# Reading an Antibody Interface, Swap by Swap

The target is a NadR/Ttd14 AAA domain-containing protein from Cytophagales, and the binder is an antibody Fv with a heavy chain (HC) and a light chain (LC). Every pose and every verdict below comes out of structure prediction; nothing has been measured. Whether any of these designs really binds is unknown.

Target sequence: MLRVALTGPESTGKTTLSRQLAAHYQTSWAPEYAREYLEKRGASYRYTLADLEDIAHGQLRAEAEAEIQAIQQDRPLFFCDTDLLVIKIWSEHAFGHCPEWILEQIEQQQYHLVLLLNVDLPWAPDPLREHPHLRQQFYRLYHHTLQEQLSHFAEISGPPSQRFEQACYHVDELLLG

Starting design: VH: QVQLQESGPGLVKPSETLSLTCTVSGSSVKYYNWHWVRQPPGKGLEGLGVIYTDGFTFYNSALMSRVTISKDNSKSQVSLKMSSLTAADTAVYYCARFNKEGDLGVWGQGTTVTVSS VL: DIQMTQSPSSLSASLGDRVTISCSASQGIDGDLNWYQQKPDGTVKLLIYYASSLQSGVPSRFSGSGSGTDYTLTISSLQPEDIATYYCQQSYLYPRTFGGGTKLEIK

Modelled complex:
């Protein structure tokens, strides 16, 4: 079973692209658990390290469920909207630390391909739009971590149609290999 | 209990390179981000930079050409190097780490560095 | 880098007074603002994080408020042990940047 993750800063279109890829390859996808978790708590809620641990558990469960569905549908791959790397980077940025068990789970997880979505969309409506260098700092962290882990990753950029075409190119190469 | 202790030469000459070491006890170095902060005599605190768990660094933009932060997880040490010293680099130098509730909640005692001929 | 402007630069007040220190950021920092106390011996202690959250072990006479670019530290009833220099610091972006400090003295 091939595992393809989409990662990157917020407001880079990860969820939209994840849905498009799952529909195109007729397979399952694991949605971002953090979205549902934080929406229940309201816009002014300040998350804690304990919240990030709960989110990590929820994300792992969502990935396991998506994998089971792909197996039951006899599909060769499935997609993950966000991975534990996002949680690691959030934890390190906000708390200067990441729980050891999350780091161990990241080391044990094997994504066959990671699609890193760039912050090159100039007009995305986003609470972080007023602070574009925050997203650029996060992109640099994602890129560095993927390189240090020797991950197989591809950078995805441009307008939505070009992002989909690039993603399909890399996923098709993965399926041939 | 987490303890941070800075050590270094105390007195250095202009144009030389400063090397400081922060020795960490009671905490892993590997799983935390580590900061260096300095305070010139009679002046405020100035952040120098941070090293992330995987070695990525962000530096103060005014100093980034002269500053390098590194770490040695096996020795429980975080290091600061600063090249091309001038008298303006005379300061107390601190290492610091986040605590679990807030930003820089764990600080070393600081080490005084004087840059003089 | 985000510039932090702190006022006043020094302050003298009587025991029991209410003390207010202001901090302004050069751009919005979304409440990612900390307050630190530096004792005369050079020891630095975190007081307030996320603009208004009190660090464990800090007396309840300390409080923080503010949003956007403007933030305030308040000491509701000044005590002798509060002689220190107080710094604000933004935790929104790297590099972390500090205000110029407010030296507090007791009459």
């Amino acid at each position: 079973m091939l595992r393809v993750a989409l990662t990157g800063p917020e407001s880079t279109g990860k969820t939209t692209l994840s849905r498009q890829l799952a529909a195109h390859y007729q397979t399952s996808w694991a949605p971002e658990y953090a979205r549902e978790y934080l929406e229940k708590r309201g816009a002014s809620y300040r998350y804690t390290l304990a919240d990030l641990e709960d989110i990590a558990h929820g994300q792992l469960r969502a990935e396991a469920e998506a994998e089971i569905q792909a197996i039951q549908q006899d599909r060769p791959l499935f997609f993950c909207d966000t991975d534990l790397l996002v949680i690691k980077i959030w934890s390190e940025h906000a708390f200067g630390h990441c729980p050891e068990w999350i780091l161990e789970q990241i080391e044990q997880q094997q994504y066959h391909l990671v699609l890193l979505l760039n912050v090159d969309l100039p007009w995305a409506p986003d609470p972080l739009r007023e602070h574009p260098h925050l997203r650029q700092q996060f992109y640099r962290l994602y890129h560095h971590t993927l390189q240090e882990q020797l991950s197989h990753f591809a950078e995805i950029s441009g307008p939505p149609s070009q992002r989909f075409e690039q993603a399909c190119y890399h996923v098709d190469e993965l399926l041939l290999g | 209990q987490v303890q941070l202790q800075e050590s270094g030469p105390g007195l250095v000459k202009p144009s030389e390179t400063l090397s400081l070491t922060c020795t960490v006890s009671g905490s892993s170095v590997k799983y935390y981000n580590w900061h260096w902060v300095r305070q010139p005599p009679g002046k405020g605190l100035e952040g120098l930079g941070v090293i992330y768990t995987d070695g990525f660094t962000f530096y103060n933009s005014a100093l980034m050409s002269r500053v390098t932060i590194s770490k040695d997880n096996s020795k429980s040490q975080v290091s600061l190097k600063m090249s091309s010293l001038t008298a303006a680099d005379t300061a107390v130098y601190y290492c610091a780490r986040f605590n679990k509730e807030g930003d820089l909640g764990v600080w070393g005692q600081g080490t005084t560095v004087t840059v003089s001929s | 880098d985000i510039q932090m402007t702190q006022s006043p630069s020094s302050l003298s007040a009587s025991l029991g007074d209410r003390v207010t220190i202001s901090c302004s950021a050069s751009q919005g920092i979304d409440g990612d603002l900390n307050w630190y106390q530096q004792k005369p011996d050079g020891t630095v202690k975190l007081l307030i994080y996320y603009a208004s959250s009190l660090q464990s072990g800090v007396p309840s006479r300390f409080s923080g408020s503010g949003s956007g670019t403007d933030y305030t530290l308040t000491i509701s009833s000044l005590q002798p042990e509060d002689i220190a220099t107080y710094y604000c610091q933004q935790s929104y972006l790297y590099p972390r940047t500090f205000g110029g400090g407010t030296k507090l003295e007791i009459k």

## How the starting design sits

Residue numbers simply count along each chain as shown, not by an antibody numbering scheme. The modelled site is mostly helical, with a few loop residues at its edges.

HC covers most of it. In CDR-H1, Y31 H-bonds to target E100 and packs on E100 and L103, Y32 packs on H97, and the N33 side chain H-bonds to the backbone of E92. In CDR-H2, Y52 and T53 meet E92, D54 meets H144 and T145, and F56 and F58 lie over a patch made of Q137, R140, L141 and H144. In CDR-H3, F98 packs on F95 and G96.

LC holds the other edge. D32 forms a salt bridge with target R46, Y50 packs on R46, L93 packs on H133 and L134, and the backbone of Y94 H-bonds to Q137.

Each candidate below carries two swaps made on the best design so far. Try to guess each answer before reading it.

## HC Y31H and HC F56W

Q: I wonder if you could help me understand the effect of HC Y31H plus HC F56W on how well the binder recognises the target.

A: Predicted recognition suffers badly, so the starting design remains the best so far. Y31 had bonded to target E100 and packed on L103, while F56 had packed on R140, L141 and H144. With H31 and W56, the model finds no placement it trusts, so there are no new contacts to compare. Tryptophan is bulkier than phenylalanine and may crowd its patch, but the pair doesn't show which swap does the harm.

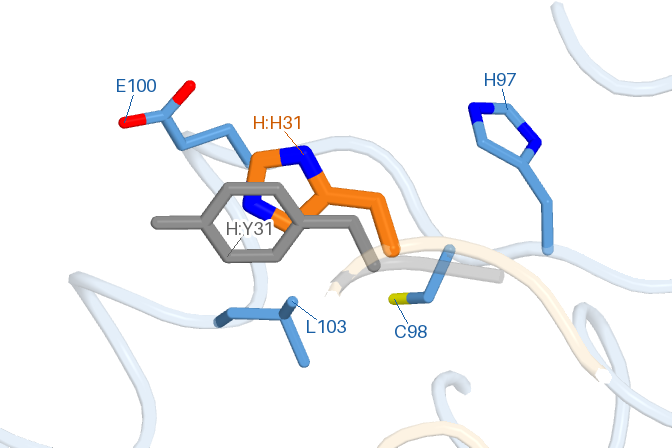
Close-up of HC Y31H with target H97, C98, E100 and L103; the old side chain is gray, the new one orange and the target's residues blue. Only one of the repeated predictions is pictured each time, with dashes for its possible hydrogen bonds; the text counts only contacts that most of the models share.

## HC K100D and LC Q27L

Q: Does HC K100D with LC Q27L improve complementarity at the interface with the target?

A: Yes, binding is predicted to improve, and both swaps carry forward. The contacts say little about why. K100, in CDR-H3, only brushed target F95, and D100 has no lasting contact. In CDR-L1, residue 27 grazes target H133 before and after. The gain belongs to the pair, and its cause stays open.

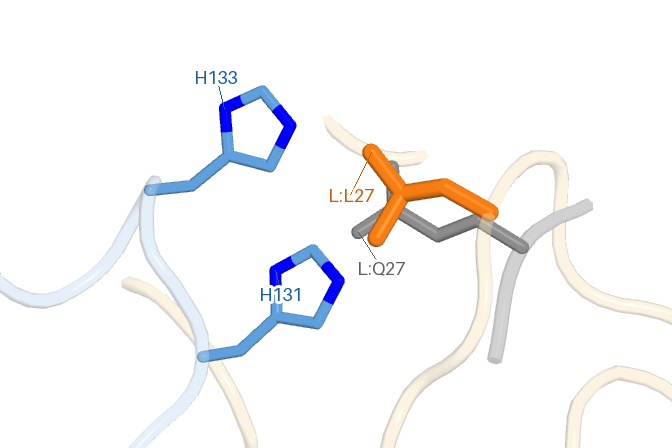
Close-up of LC Q27L with target H131 and H133.

## HC F58S and LC Y50E

Q: What do HC F58S and LC Y50E do to the strength of the complex?

A: They weaken it greatly, by prediction, and neither is kept. F58 had packed on target Q137, R140 and L141; S58 keeps no steady contact there. LC E50 still packs on target R46 and even gains a salt bridge with it. A likely reading is that small, polar serine can't replace the broad aromatic surface, and that the new salt bridge doesn't make up for the loss.

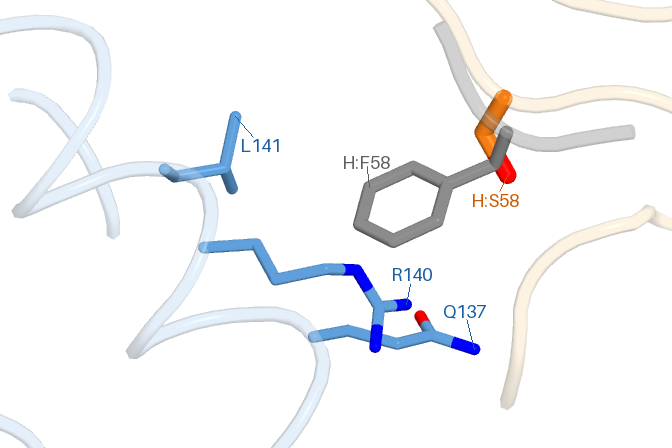
Close-up of HC F58S with target Q137, R140 and L141.

## HC T53H and HC F58H

Q: In terms of binding, is the HC T53H, HC F58H variant an improvement or a regression over the best design so far?

A: A large regression, as predicted, and the best design so far is unchanged. T53 had H-bonded to target E92 and packed on it, and F58 had covered Q137, R140 and L141. With both histidines in CDR-H2, the prediction settles on no reliable pose. Histidine is more polar than phenylalanine, which may suit the patch at 58 poorly, though T53H could equally be at fault.

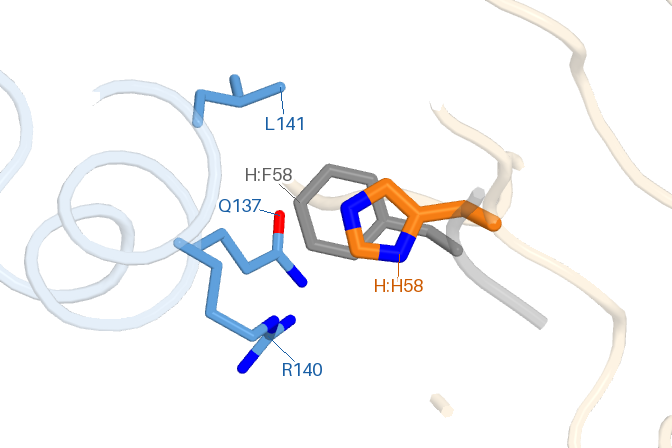
Close-up of HC F58H with target Q137, R140 and L141.

## HC D54S and HC F98D

Q: I wonder if you could help me understand the effect of HC D54S plus HC F98D on how well the binder recognises the target.

A: Recognition is predicted to suffer severely, and both swaps are dropped. In the best design so far, D54 makes a salt bridge with target K88, packs on H144 and H-bonds to T145, while F98 packs on F95 and G96. The variant has no dependable modelled pose. Serine carries no charge, so it can't keep the salt bridge; aspartate at 98 gives up an aromatic ring. Either loss may matter, and the pair doesn't separate them.

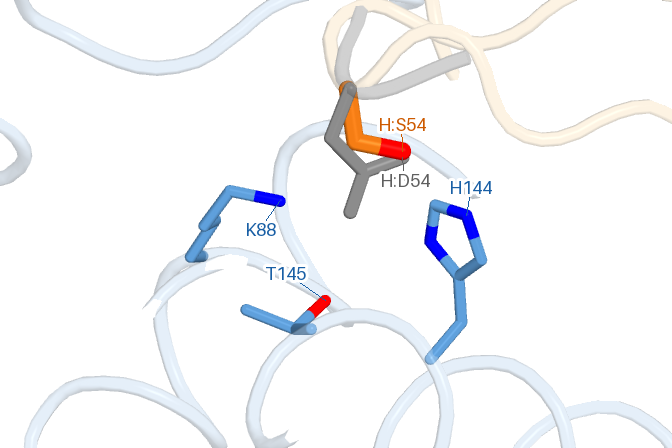
Close-up of HC D54S, the variant laid onto the earlier design's pose, with target K88, H144 and T145.

## HC F98S and HC L104H

Q: Does HC F98S with HC L104H improve complementarity at the interface with the target?

A: No, binding is predicted to worsen by a wide margin, and the best design so far stands. S98 still packs on target G96 but loses F95. Residue 104, also in CDR-H3, has no steady target contact as leucine or as histidine. Further away, D54 no longer packs on H144, nor F58 on R140. The small serine probably leaves F95 poorly covered, although a part played by L104H can't be excluded.

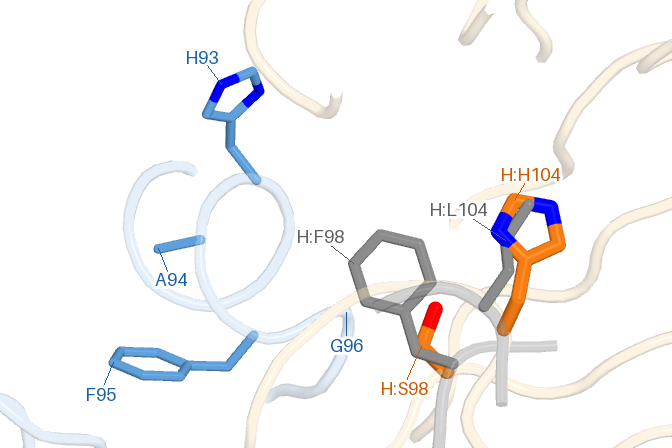
Close-up of HC F98S and HC L104H with target H93, A94, F95 and G96.

## HC G55V and LC Y50F

Q: What do HC G55V and LC Y50F do to the strength of the complex?

A: They weaken it greatly in the prediction, and neither carries forward. Yet the contacts hardly change: residue 55 in CDR-H2 lightly grazes target H144 either way, and F50 packs on target R46 just as Y50 did. LC D32 even gains an H-bond to H131. The listed contacts therefore don't explain the drop.

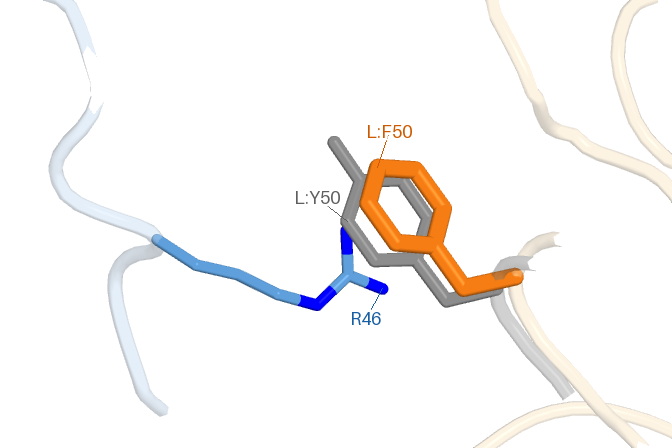
Close-up of LC Y50F with target R46.

## LC L27Q and LC Y94E

Q: In terms of binding, is the LC L27Q, LC Y94E variant an improvement or a regression over the best design so far?

A: An improvement, by prediction, and both swaps are kept. This returns position 27 to the glutamine of the starting design, and its slight touch on target H133 is unchanged. At 94, in CDR-L3, the H-bond to target Q137 comes from the binder's backbone, so it survives the change of side chain. HC F58 loses its packing on R140. Nothing in these contacts accounts for the gain.

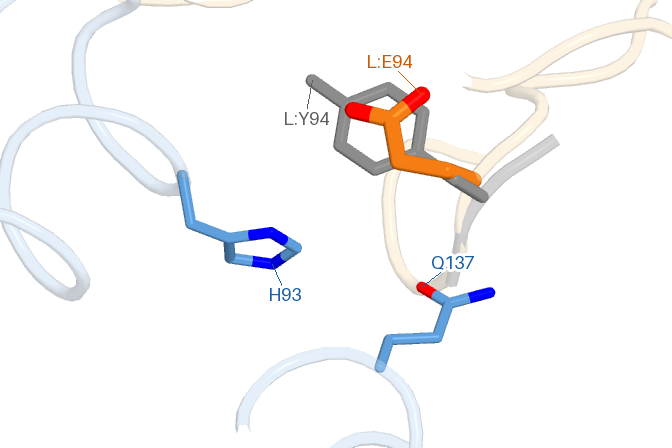
Close-up of LC Y94E with target H93 and Q137.

## LC Y92E and LC R96F

Q: I wonder if you could help me understand the effect of LC Y92E plus LC R96F on how well the binder recognises the target.

A: Predicted recognition suffers, and the best design so far is retained. The backbone of residue 92 still H-bonds to target H93, but E92 trades Y92's packing on H131 and H133 for an H-bond to H131. R96 had H-bonded to H93, including its backbone; F96 has no steady contact. Phenylalanine's side chain can't H-bond, which probably contributes, though the two swaps are not tested apart.

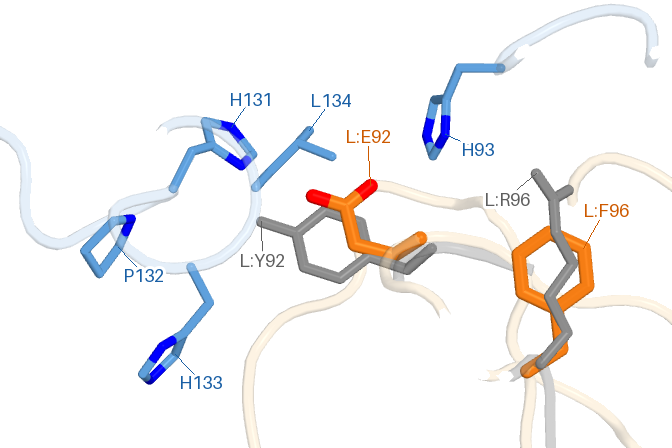
Close-up of LC Y92E and LC R96F with target H93, H131, P132, H133 and L134.

## HC Y52I and LC Y50L

Q: Does HC Y52I with LC Y50L improve complementarity at the interface with the target?

A: No, binding is predicted to worsen, and neither swap is kept. I52 still packs on target L141 but loses E92, and L50 only skims R46, where Y50 had packed. HC D54 also stops packing on H144, and the backbone H-bond from LC Y92 to H93 disappears. Both replacements are smaller than tyrosine and lack its ring, so they probably cover less of the target.

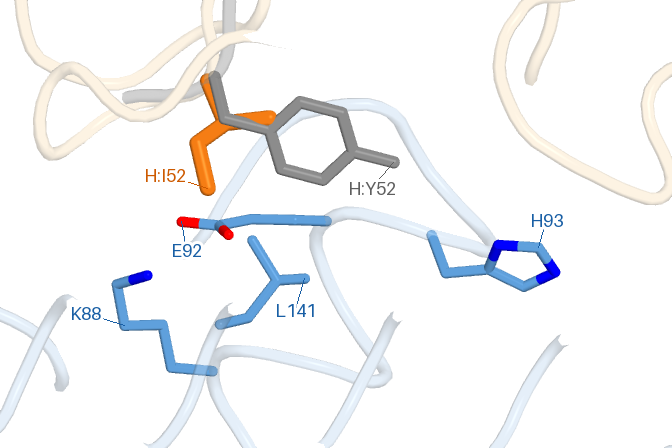
Close-up of HC Y52I with target K88, E92, H93 and L141.

## HC G102F and LC Y50E

Q: What do HC G102F and LC Y50E do to the strength of the complex?

A: They weaken it greatly, as modelled, and the best design so far is unchanged. G102, in CDR-H3, had only grazed target A94; F102 packs on Y47, W90 and A94. The whole pose shifts, however. E50 has no steady contact, and LC Y92 and L93 lose contacts with H93, H131 and L134. The bulky new ring may force the shift, gaining local contacts at the expense of the rest.

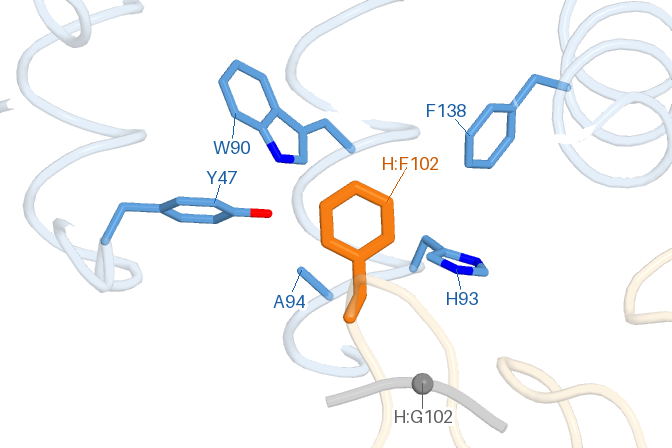
Close-up of HC G102F, the old binder laid onto the new pose, with target Y47, W90, H93, A94 and F138.

## HC F56L and LC D30S

Q: In terms of binding, is the HC F56L, LC D30S variant an improvement or a regression over the best design so far?

A: Neither; it is predicted to perform about on par, and the swaps are not carried forward. L56 keeps the packing on target R140, L141 and H144, and its backbone adds an H-bond to H144. In CDR-L1, D30's H-bond to H131 gives way to S30's H-bonds to R46 and the backbone of E130. HC F58 regains R140, while HC Y31 loses its H-bond to E100. Leucine is also greasy, which may be why it serves at 56.

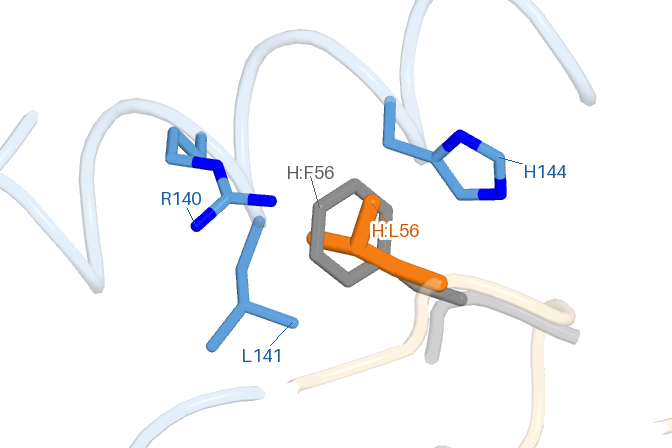
Close-up of HC F56L with target R140, L141 and H144.

## HC Y31R and HC N99G

Q: I wonder if you could help me understand the effect of HC Y31R plus HC N99G on how well the binder recognises the target.

A: Recognition is predicted to improve, and both swaps carry forward. Y31 had H-bonded to target E100; R31 forms a salt bridge with it and still packs on L103. In CDR-H3, N99 had barely met F95, and G99 has no steady contact. Opposite charges at 31 are a plausible source of the gain, but N99G comes along untested on its own.

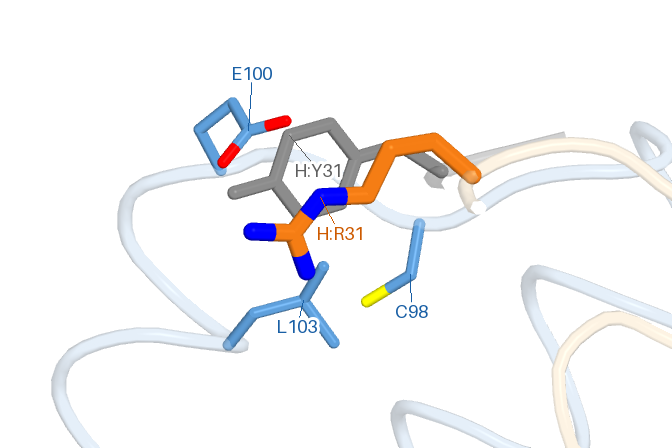
Close-up of HC Y31R with target C98, E100 and L103.

## HC F58Y and LC G28S

Q: Does HC F58Y with LC G28S improve complementarity at the interface with the target?

A: No, binding is predicted to worsen, and the best design so far stays. Y58 keeps F58's packing on target Q137 and L141, and its side chain adds an H-bond to the backbone of Q137. Residue 28, in CDR-L1, has no steady contact either way. On contacts alone this looks like a gain, so they don't explain the result.

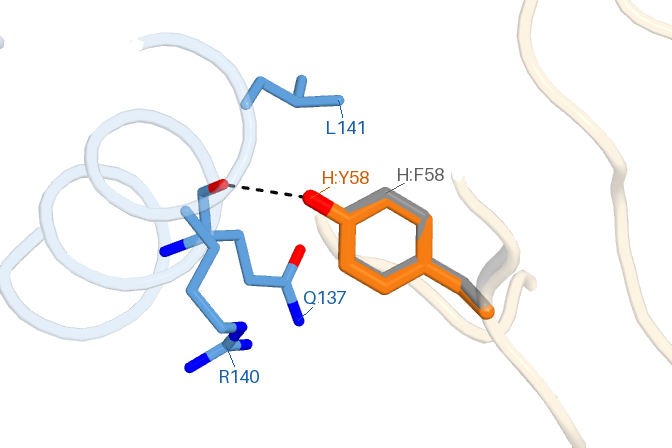
Close-up of HC F58Y with target Q137, R140 and L141.

## LC D32P and LC Y50H

Q: What do LC D32P and LC Y50H do to the strength of the complex?

A: Nothing notable, by prediction, so neither is adopted. P32 loses D32's salt bridge with target R46, having no charge to offer. H50 still packs on R46 and adds an H-bond to it, which may offset the loss.

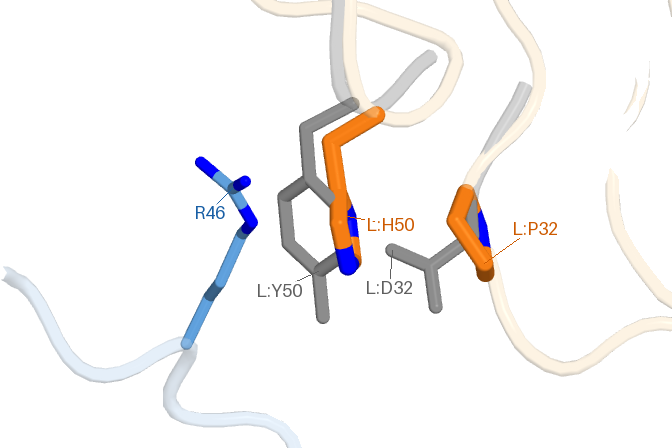
Close-up of LC Y50H and LC D32P with target R46.

## The overall best design

The best design overall is the one reached with HC Y31R and N99G. It differs from the start by HC Y31R, N99G and K100D and LC Y94E, and is predicted to bind far better.

Final design: VH: QVQLQESGPGLVKPSETLSLTCTVSGSSVKRYNWHWVRQPPGKGLEGLGVIYTDGFTFYNSALMSRVTISKDNSKSQVSLKMSSLTAADTAVYYCARFGDEGDLGVWGQGTTVTVSS VL: DIQMTQSPSSLSASLGDRVTISCSASQGIDGDLNWYQQKPDGTVKLLIYYASSLQSGVPSRFSGSGSGTDYTLTISSLQPEDIATYYCQQSYLEPRTFGGGTKLEIK

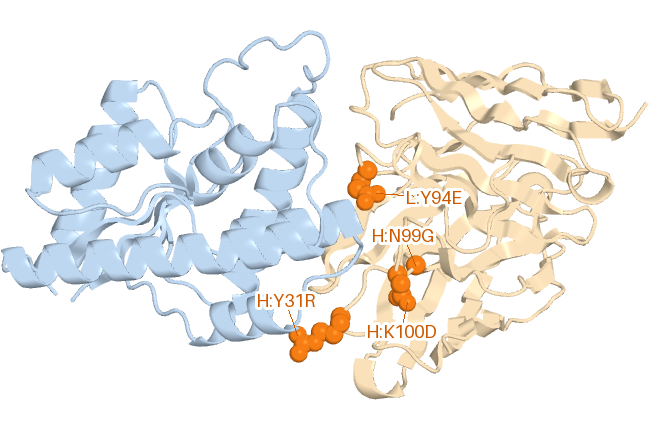
The whole final complex, with the target pale blue, the binder pale orange and the side chains that differ from the start as orange spheres.

## What this target wants from a binder

All of these lessons are what the predictions favor, and since every candidate pairs two swaps, each keeps some doubt.

The centre of the interface favors aromatic side chains on HC. At 58, phenylalanine outranks the candidates with serine, histidine and tyrosine, so even a close relative is a risk. At 98, phenylalanine facing target F95 and G96 outranks those with serine and aspartate. Position 56 seems to accept phenylalanine or leucine, while the one candidate with tryptophan fails. Tyrosine at 52 looks better than isoleucine.

Charge and polarity matter around that core. Arginine at HC 31 suits target E100. T53 and D54 are best left alone, as the candidates that change them fall far behind. On LC, Y92 and R96 look worth keeping for their contacts with H93 and its neighbours.

Near target R46, LC Y50 is a sound default: candidates with glutamate, phenylalanine or leucine there do worse, and only histidine, paired with D32P, holds level. What to avoid is polar or small replacements at HC 58 and 98, and, more tentatively, added bulk at glycines 55 and 102. The benefits seen alongside HC K100D, HC N99G and LC Y94E are worth keeping, but the contacts don't say where they come from.